# Refining a minibinder against an HxlR family regulator

The target is a bacterial transcriptional regulator of the HxlR family, possibly a single domain of the full protein. Its binding site is mostly helical, with a small contribution from loops, and mixes hydrophobic side chains with charged and polar ones.

Target sequence: MTAARDLQLDTACPDTRALVEHVTSKWGVLVLLALRDRTMRWSELKREIAGVSEKMLIQSLQTLEADGLVLRTARPVVPPHVDYSLTDAGHEAVDLLAPLVFWAQQQVQG

Starting minibinder, 76 residues: SNAIYIALAILGMLYKLLDAAEKGEDAFKKELDDLEKNGDDFVDDEFKDMVVSPETLKLAKKANKKLIKKIKKALQ

Folding the sequences together gives this model.
Amino acid sequence: MTAARDLQLDTACPDTRALVEHVTSKWGVLVLLALRDRTMRWSELKREIAGVSEKMLIQSLQTLEADGLVLRTARPVVPPHVDYSLTDAGHEAVDLLAPLVFWAQQQVQG
Amino acid sequence: SNAIYIALAILGMLYKLLDAAEKGEDAFKKELDDLEKNGDDFVDDEFKDMVVSPETLKLAKKANKKLIKKIKKALQ
């Protein structure tokens, strides 16, 4: 009862619906969790996320960047490279996902 | 580890239920029945392009079945 009064969800809004889909998607969740504690280069993410294709990783990063959850930083160094990290909003999203992962694990152990 | 994949299976199922709920109570109940009947196939299809062990797939299916049971009980 208390939780119901604290929640107002408008999933009919296309932008809200899209953001929920992106944050809960299988590749999106894995990218967000991989970036939780560190900045990573594309090649590091590719190695960290088992089975992800280059196409799916590029698409996931572009989507999460457009959502304002991932920051892409081009380093002006030689050789040039790109770093990925979470924005403040990305950290907030991951902080909501981590308890869900823990809860899911508990559901199968009982 | 397998906990992440178990959570992904739950999220995939919850999103399908949310999508159905926005279409109405009848659509929600139909989707819930479909997931109860075909949930294992849903999980297999969801993870067909990912590297997931058979043990982890089994746990994810178990977690989804437990959640479906809880949801149906809550609707009584």
């Amino acid at each position: 009862m208390t939780a119901a009064r604290d929640l107002q969800l408008d999933t009919a809004c296309p932008d809200t619906r899209a953001l929920v889909e992106h944050v809960t998607s299988k590749w999106g969740v894995l990218v967000l969790l991989a970036l939780r504690d560190r900045t990573m280069r594309w090649s590091e993410l590719k190695r960290e996320i088992a089975g992800v294709s280059e196409k799916m990783l590029i698409q996931s990063l572009q989507t999460l960047e457009a959502d304002g959850l991932v920051l892409r930083t081009a380093r002006p160094v030689v050789p040039p490279h790109v770093d990925y990290s979470l924005t403040d909003a990305g950290h907030e999203a991951v902080d909501l996902l981590a308890p869900l992962v823990f809860w899911a694990q508990q559901q199968v152990q009982g | 580890s397998n906990a992440i994949y178990i959570a992904l299976a739950i999220l995939g199922m919850l999103y399908k239920l949310l999508d159905a709920a926005e279409k109405g109570e009848d659509a929600f109940k139909k989707e819930l029945d479909d997931l109860e009947k075909n949930g294992d196939d849903f999980v297999d299809d969801e993870f067909k392009d990912m590297v997931v062990s058979p043990e982890t797939l089994k746990l994810a299916k178990k977690a989804n079945k437990k959640l479906i049971k809880k949801i149906k009980k809550a609707l009584q």

All structures and binding outcomes here come from computational prediction, and none has been measured experimentally.

The binder lays its first helix along the site, with further contacts from helix 2, the following loop and helix 3. Each design mutates the reference, meaning the best binder so far, and replaces it only if it is superior by the score.

## Helix 3 and the target's C-terminal helix

The mutation p.Lys66Tyr makes the modelled interaction weaker. In the reference, Lys66 on binder helix 3 donates a hydrogen bond to the backbone of target Gln107. A rigid tyrosine may be unable to reproduce the reach of that flexible amine, but the mutant complex is too uncertain to confirm this. Lysine stays.

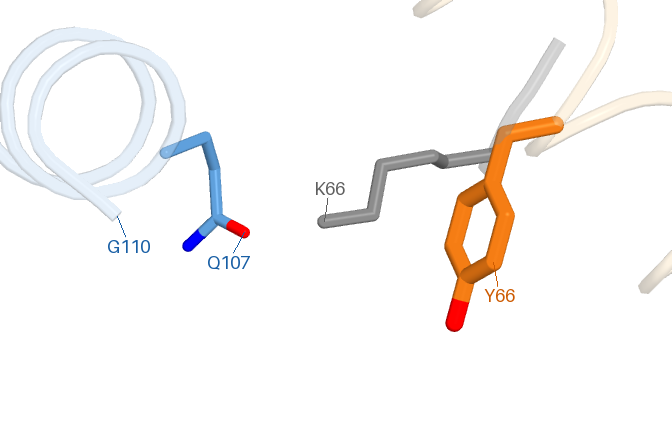
Close-up of p.Lys66Tyr near target Gln107 and Gly110, with the old side chain gray, the new one orange and target residues blue. Here and below, any dashes link polar atoms that lie close in one sampled model; the text follows the consensus of the predictions, so the two can differ.

On helix 1, p.Ile10Val leaves the score about level. Binder Ile10 rests against target Trp103 and Ala104, whereas valine, one carbon smaller, reaches only the tryptophan. The alanine contact therefore seems to contribute little. A tie does not replace the reference, so isoleucine remains.

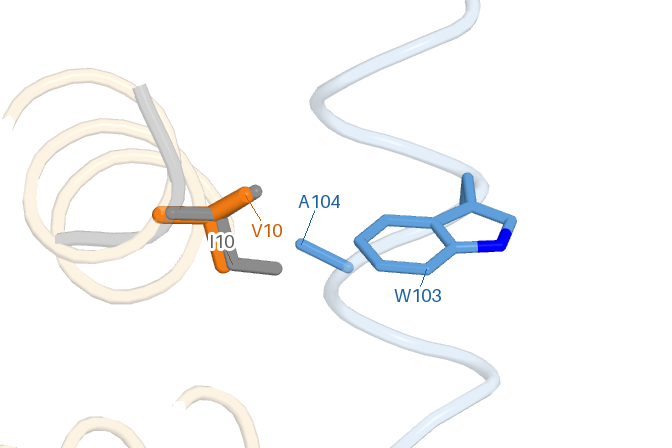
The p.Ile10Val mutation beside target Trp103 and Ala104.

## Along helix 1 and the loop after helix 2

With p.Glu22Leu, predicted binding is essentially unchanged. Binder Glu22, at the end of helix 1, forms a hydrogen bond with target Thr11 and a salt bridge with target Arg17. Leucine still lies against both but can make neither polar interaction. Such bonds at an interface edge compete with water, which may explain why losing them costs so little. The mutation is not kept.

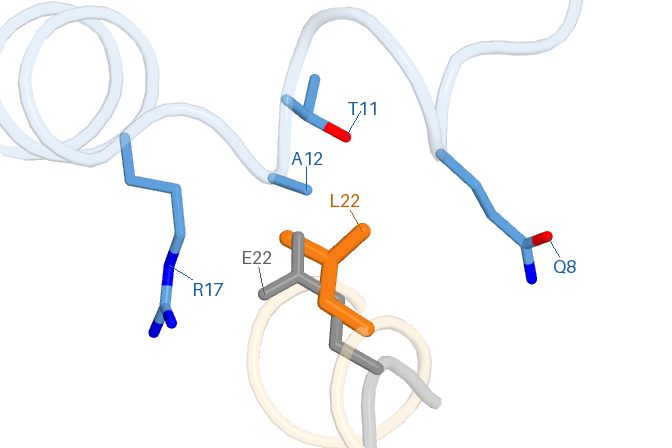
The p.Glu22Leu mutation with target Gln8, Thr11, Ala12 and Arg17.

The design combining p.Leu11Tyr and p.Met50Trp is far inferior by the score. Leu11, midway along binder helix 1, sits against target Thr24 and Leu100, while Met50 in the binder's loop leans on target Lys26 and Trp27. Both replacements are bulky aromatics, and no reliable bound arrangement emerges. Crowding is plausible, although the loss cannot be assigned to either mutation alone. Both are dropped.

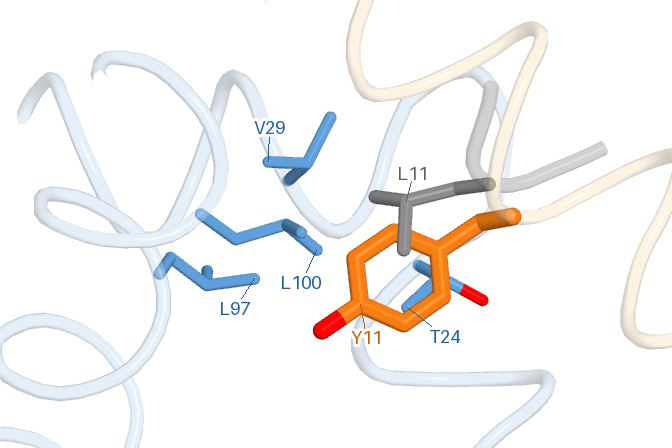
The p.Leu11Tyr mutation among target Thr24, Val29, Leu97 and Leu100.

The substitution p.Leu8Met is computed to be unfavorable. Leu8 on binder helix 1 nestles among target Lys26, Val29 and Leu30, and the methionine design cannot be placed with confidence. Methionine is also hydrophobic, but it is longer, unbranched and more flexible, so this patch may be sensitive to shape. The reference stands.

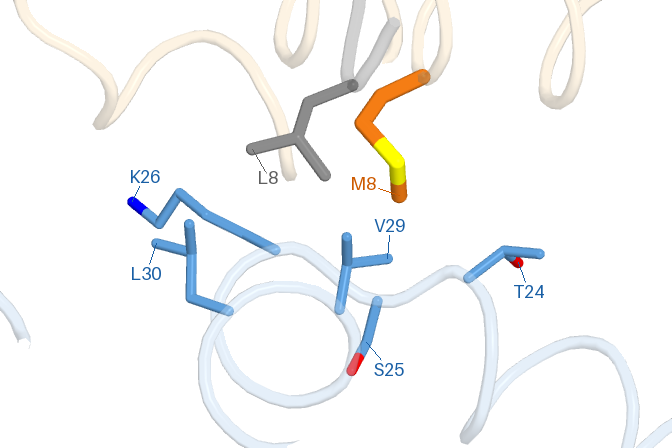
The p.Leu8Met mutation facing target Lys26, Val29 and Leu30.

Back at the end of the helix, p.Glu22Gln is computed to be roughly neutral. Uncharged glutamine gives up the glutamate's salt bridge and hydrogen bond, and only grazes target Gln8, Leu9, Ala12 and Arg17. Together with the leucine result, this suggests that binder position 22 does not need a negative charge. Glutamate is retained.

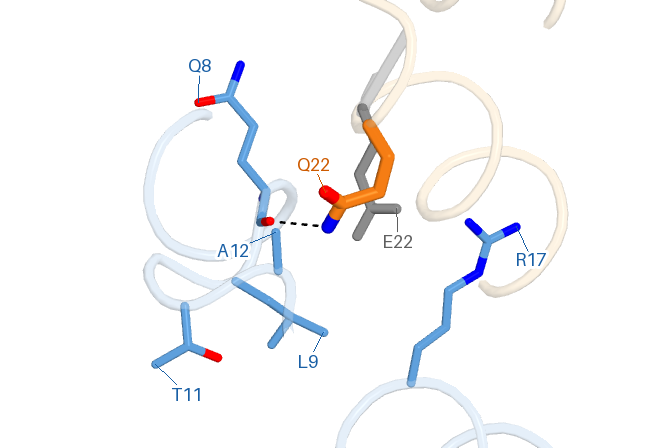
The p.Glu22Gln mutation near target Gln8, Leu9, Thr11, Ala12 and Arg17.

With p.Ile4Tyr, the modelled interaction gets weaker. Binder Ile4, in the first turn of helix 1, makes a hydrophobic contact with target Leu33. The tyrosine design yields no dependable geometry, but a large ring with a polar tip may fit poorly where a compact aliphatic group sits. The design is set aside.

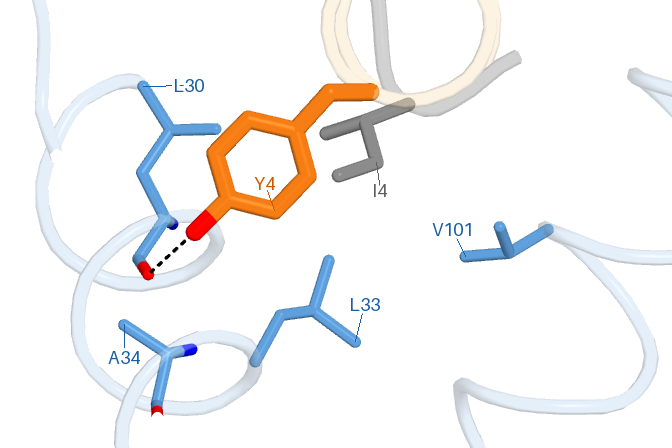
The p.Ile4Tyr mutation with target Leu30, Leu33, Ala34 and Val101.

In the loop, p.Val51Leu scores about the same as the reference. Binder Val51 touches target Ala50, and the longer leucine meets the adjacent Gly51 instead. One modest contact between loops apparently substitutes for another, and valine stays.

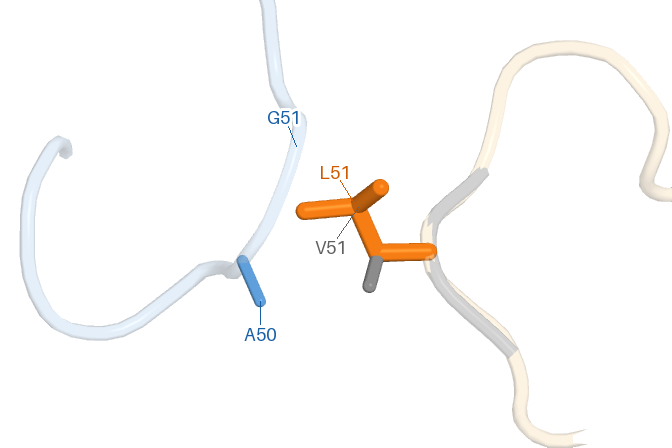
The p.Val51Leu mutation next to target Ala50 and Gly51.

## The start of helix 1 and its hydrophobic neighbors

The mutation p.Leu8Asp is computed to be highly unfavorable. Leucine's contacts with target Lys26, Val29 and Leu30 give way to a complex too uncertain to interpret. Aspartate might look like a partner for the lysine, but much of a lysine side chain is hydrocarbon, and the other two neighbors are nonpolar. Stripping water from a carboxylate in these surroundings is probably costly. The reference is unchanged.

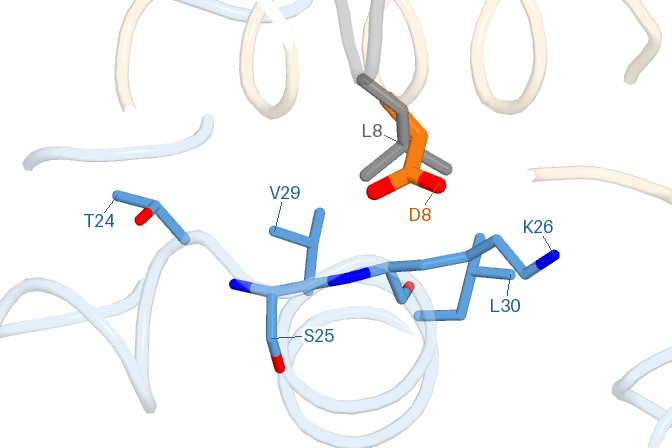
The p.Leu8Asp mutation facing target Lys26, Val29 and Leu30.

The design carrying p.Tyr5Asn is inferior by the score. Binder Tyr5 only brushes target Leu30, and the mutant has no trustworthy placement, so the contacts do not explain the loss. Asparagine's low tendency to form helices is one possible cause. Tyrosine remains.

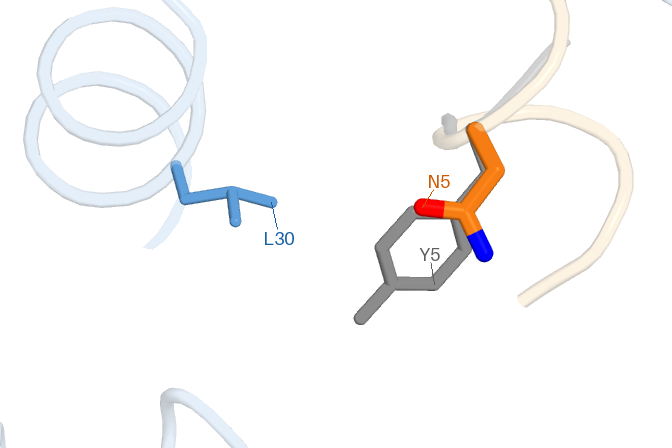
The p.Tyr5Asn mutation beside target Leu30.

With p.Leu8Ile, the modelled interaction gets stronger. Isoleucine meets the same target residues as leucine, Lys26, Val29 and Leu30, while farther along the helix binder Tyr15 gains a packing contact with target Arg17. Isoleucine has leucine's size and hydrophobicity but branches closer to the backbone, which may seat the helix better. This design becomes the reference.

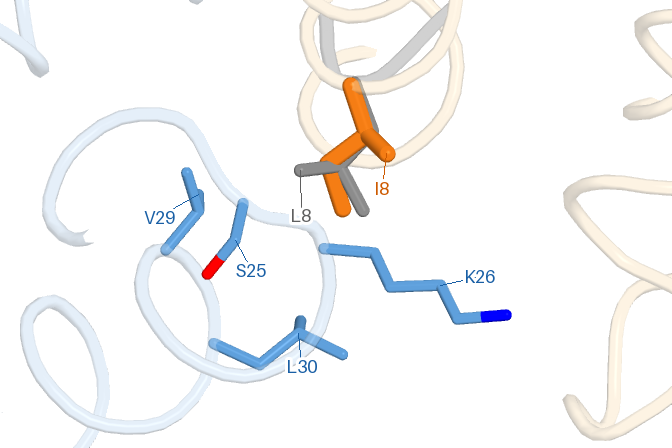
The p.Leu8Ile mutation with target Ser25, Lys26, Val29 and Leu30.

## Nonpolar contacts from helices 1 and 3

Together, p.Ile4Val and p.Leu67Val are computed to be favorable. The smaller Val4 preserves the binder's contact with target Leu33. On binder helix 3, Leu67 has no consistent target partner, whereas Val67 lightly touches target Trp103. The gain could reflect a better fit at either position or a subtle shift between the binder's helices, so neither mutation earns the credit alone. Both are carried forward.

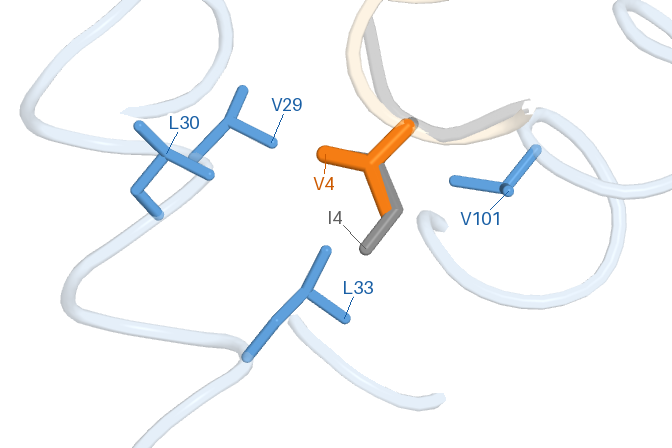
The p.Ile4Val mutation among target Val29, Leu30, Leu33 and Val101.

Pairing the reversion p.Val4Ile with p.Ile6Val gives a design that is inferior by the score. Binder position 4 still meets target Leu33, and position 6 still meets target Ala104 and Val108, so the contact partners offer no explanation. Added bulk at one position, lost bulk at the other, or both could be responsible. The reference keeps Val4 and Ile6.

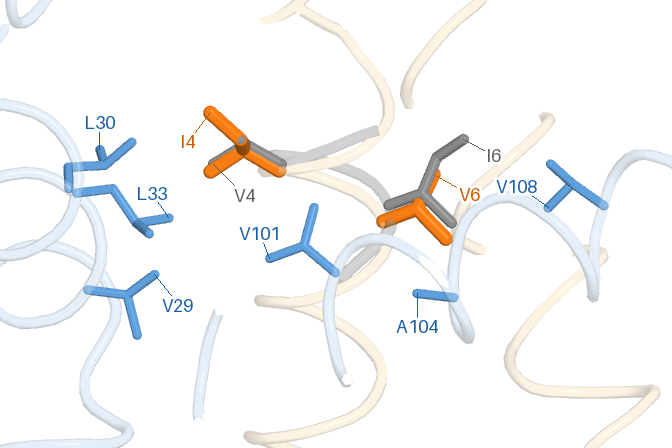
The p.Val4Ile and p.Ile6Val mutations with target residues including Leu33, Ala104 and Val108.

On helix 3, p.Leu59Val weakens the modelled interaction. Both leucine and valine contact target Val108, so no partner is lost. The shorter valine may cover it less fully or support the binder's helix less well. Leucine is retained.

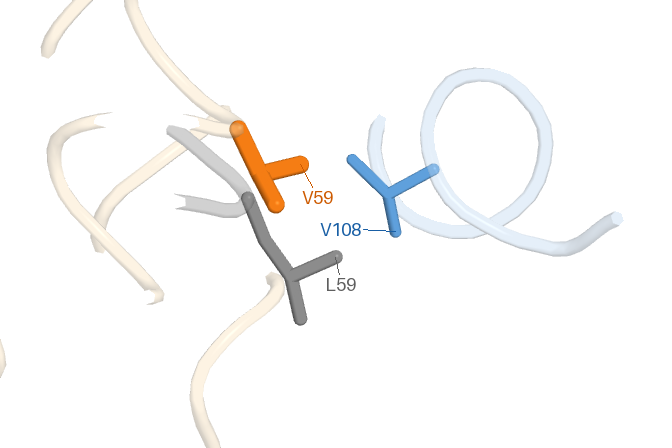
The p.Leu59Val mutation opposite target Val108.

## The target surface from Arg17 to Leu30

The mutation p.Asp49Trp makes the modelled interaction much weaker. Asp49 in the binder's loop forms a salt bridge with target Lys26. Tryptophan removes that pairing and, despite its size, merely skims target Trp27 and Gly51. This salt bridge appears more valuable than the one from binder Glu22, although the ring's bulk may also contribute to the loss. Aspartate stays.

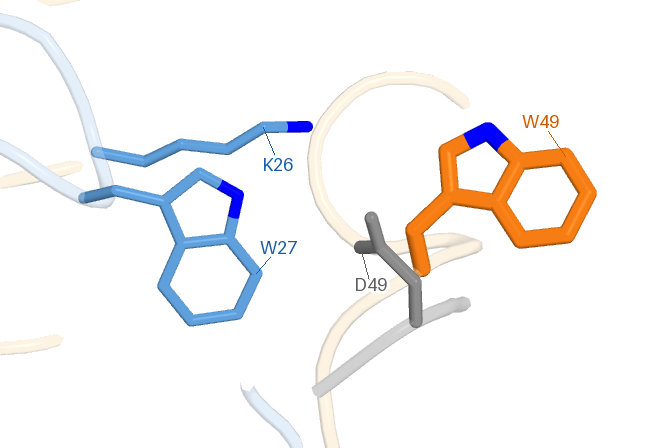
The p.Asp49Trp mutation near target Lys26 and Trp27.

The design with p.Tyr15Asn is superior by the score. Tyr15 on binder helix 1 hydrogen-bonds to target Arg17 and lies against both it and target Glu21. Asparagine keeps a hydrogen bond to the arginine and the contact with the glutamate, while adding a backbone hydrogen bond with that arginine and a hydrogen bond to target Thr24. Its short amide can both donate and accept, which seems to suit this polar stretch.

Nearby, binder Leu18 now rests on target Arg17, and binder Asp19 comes close to the similarly charged target Glu21. Any repulsion is apparently outweighed, and this design becomes the reference.

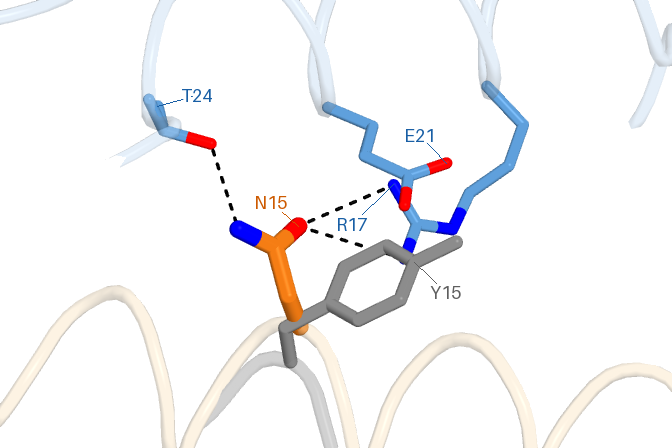
The p.Tyr15Asn mutation with target Arg17, Glu21 and Thr24.

The substitution p.Ile8Trp is computed to be strongly unfavorable. Binder Ile8 fits against target Lys26, Val29 and Leu30, whereas the tryptophan design has no well-defined bound position. Its double ring is probably too large, consistent with a patch that selects for shape as well as hydrophobicity. Isoleucine remains.

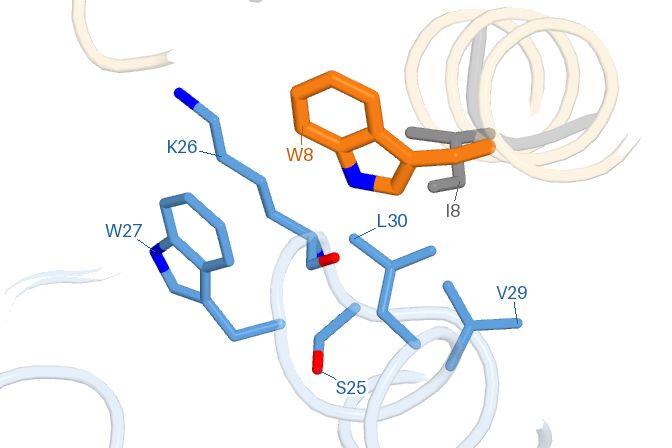
The p.Ile8Trp mutation facing target Lys26, Trp27, Val29 and Leu30.

## The whole interface

The best design overall carries p.Ile4Val, p.Leu8Ile, p.Tyr15Asn and p.Leu67Val. It is far superior to the start by the score, and its interface is predicted with confidence.

Final sequence: SNAVYIAIAILGMLNKLLDAAEKGEDAFKKELDDLEKNGDDFVDDEFKDMVVSPETLKLAKKANKKVIKKIKKALQ

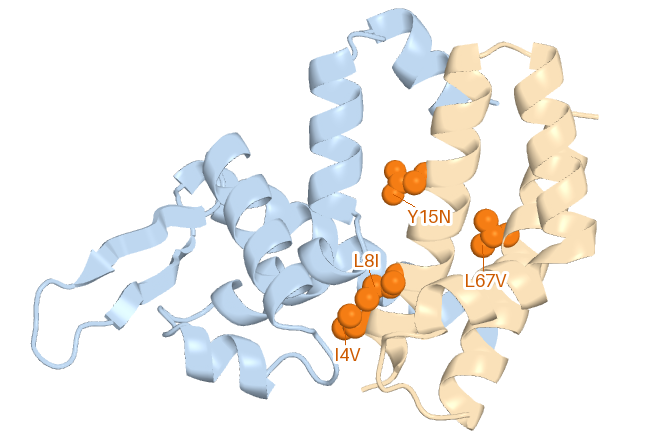
The whole final complex, with the target pale blue, the binder pale orange and side chains that differ from the start as orange spheres.

The predictions favor a binder whose first helix presents compact hydrophobic side chains to the target's helices. Binder position 8 is particularly selective: against target Lys26, Val29 and Leu30, isoleucine outranks leucine, methionine falls below leucine, and aspartate and tryptophan bring large losses. Binder Val4, Ile6, Ile10 and Leu11 extend this nonpolar face, with Tyr5 alongside and Leu59 and Val67 on helix 3. The benefit of the two valines is established only as a pair.

Around that face, the predictions favor specific polar partners: a small amide at binder position 15 for target Arg17 and Thr24, aspartate at 49 for target Lys26, and lysine at 66 for the backbone of target Gln107. Binder positions 10, 22 and 51 tolerate the changes tried without gaining from them.

The computed results argue against placing a negative charge at position 8, shortening binder Leu59 or replacing binder Tyr5 with asparagine. They also discourage added aromatic bulk, since every design that introduces tyrosine or tryptophan, at positions 4, 8, 49, 66, or 11 and 50 together, is predicted to bind more weakly.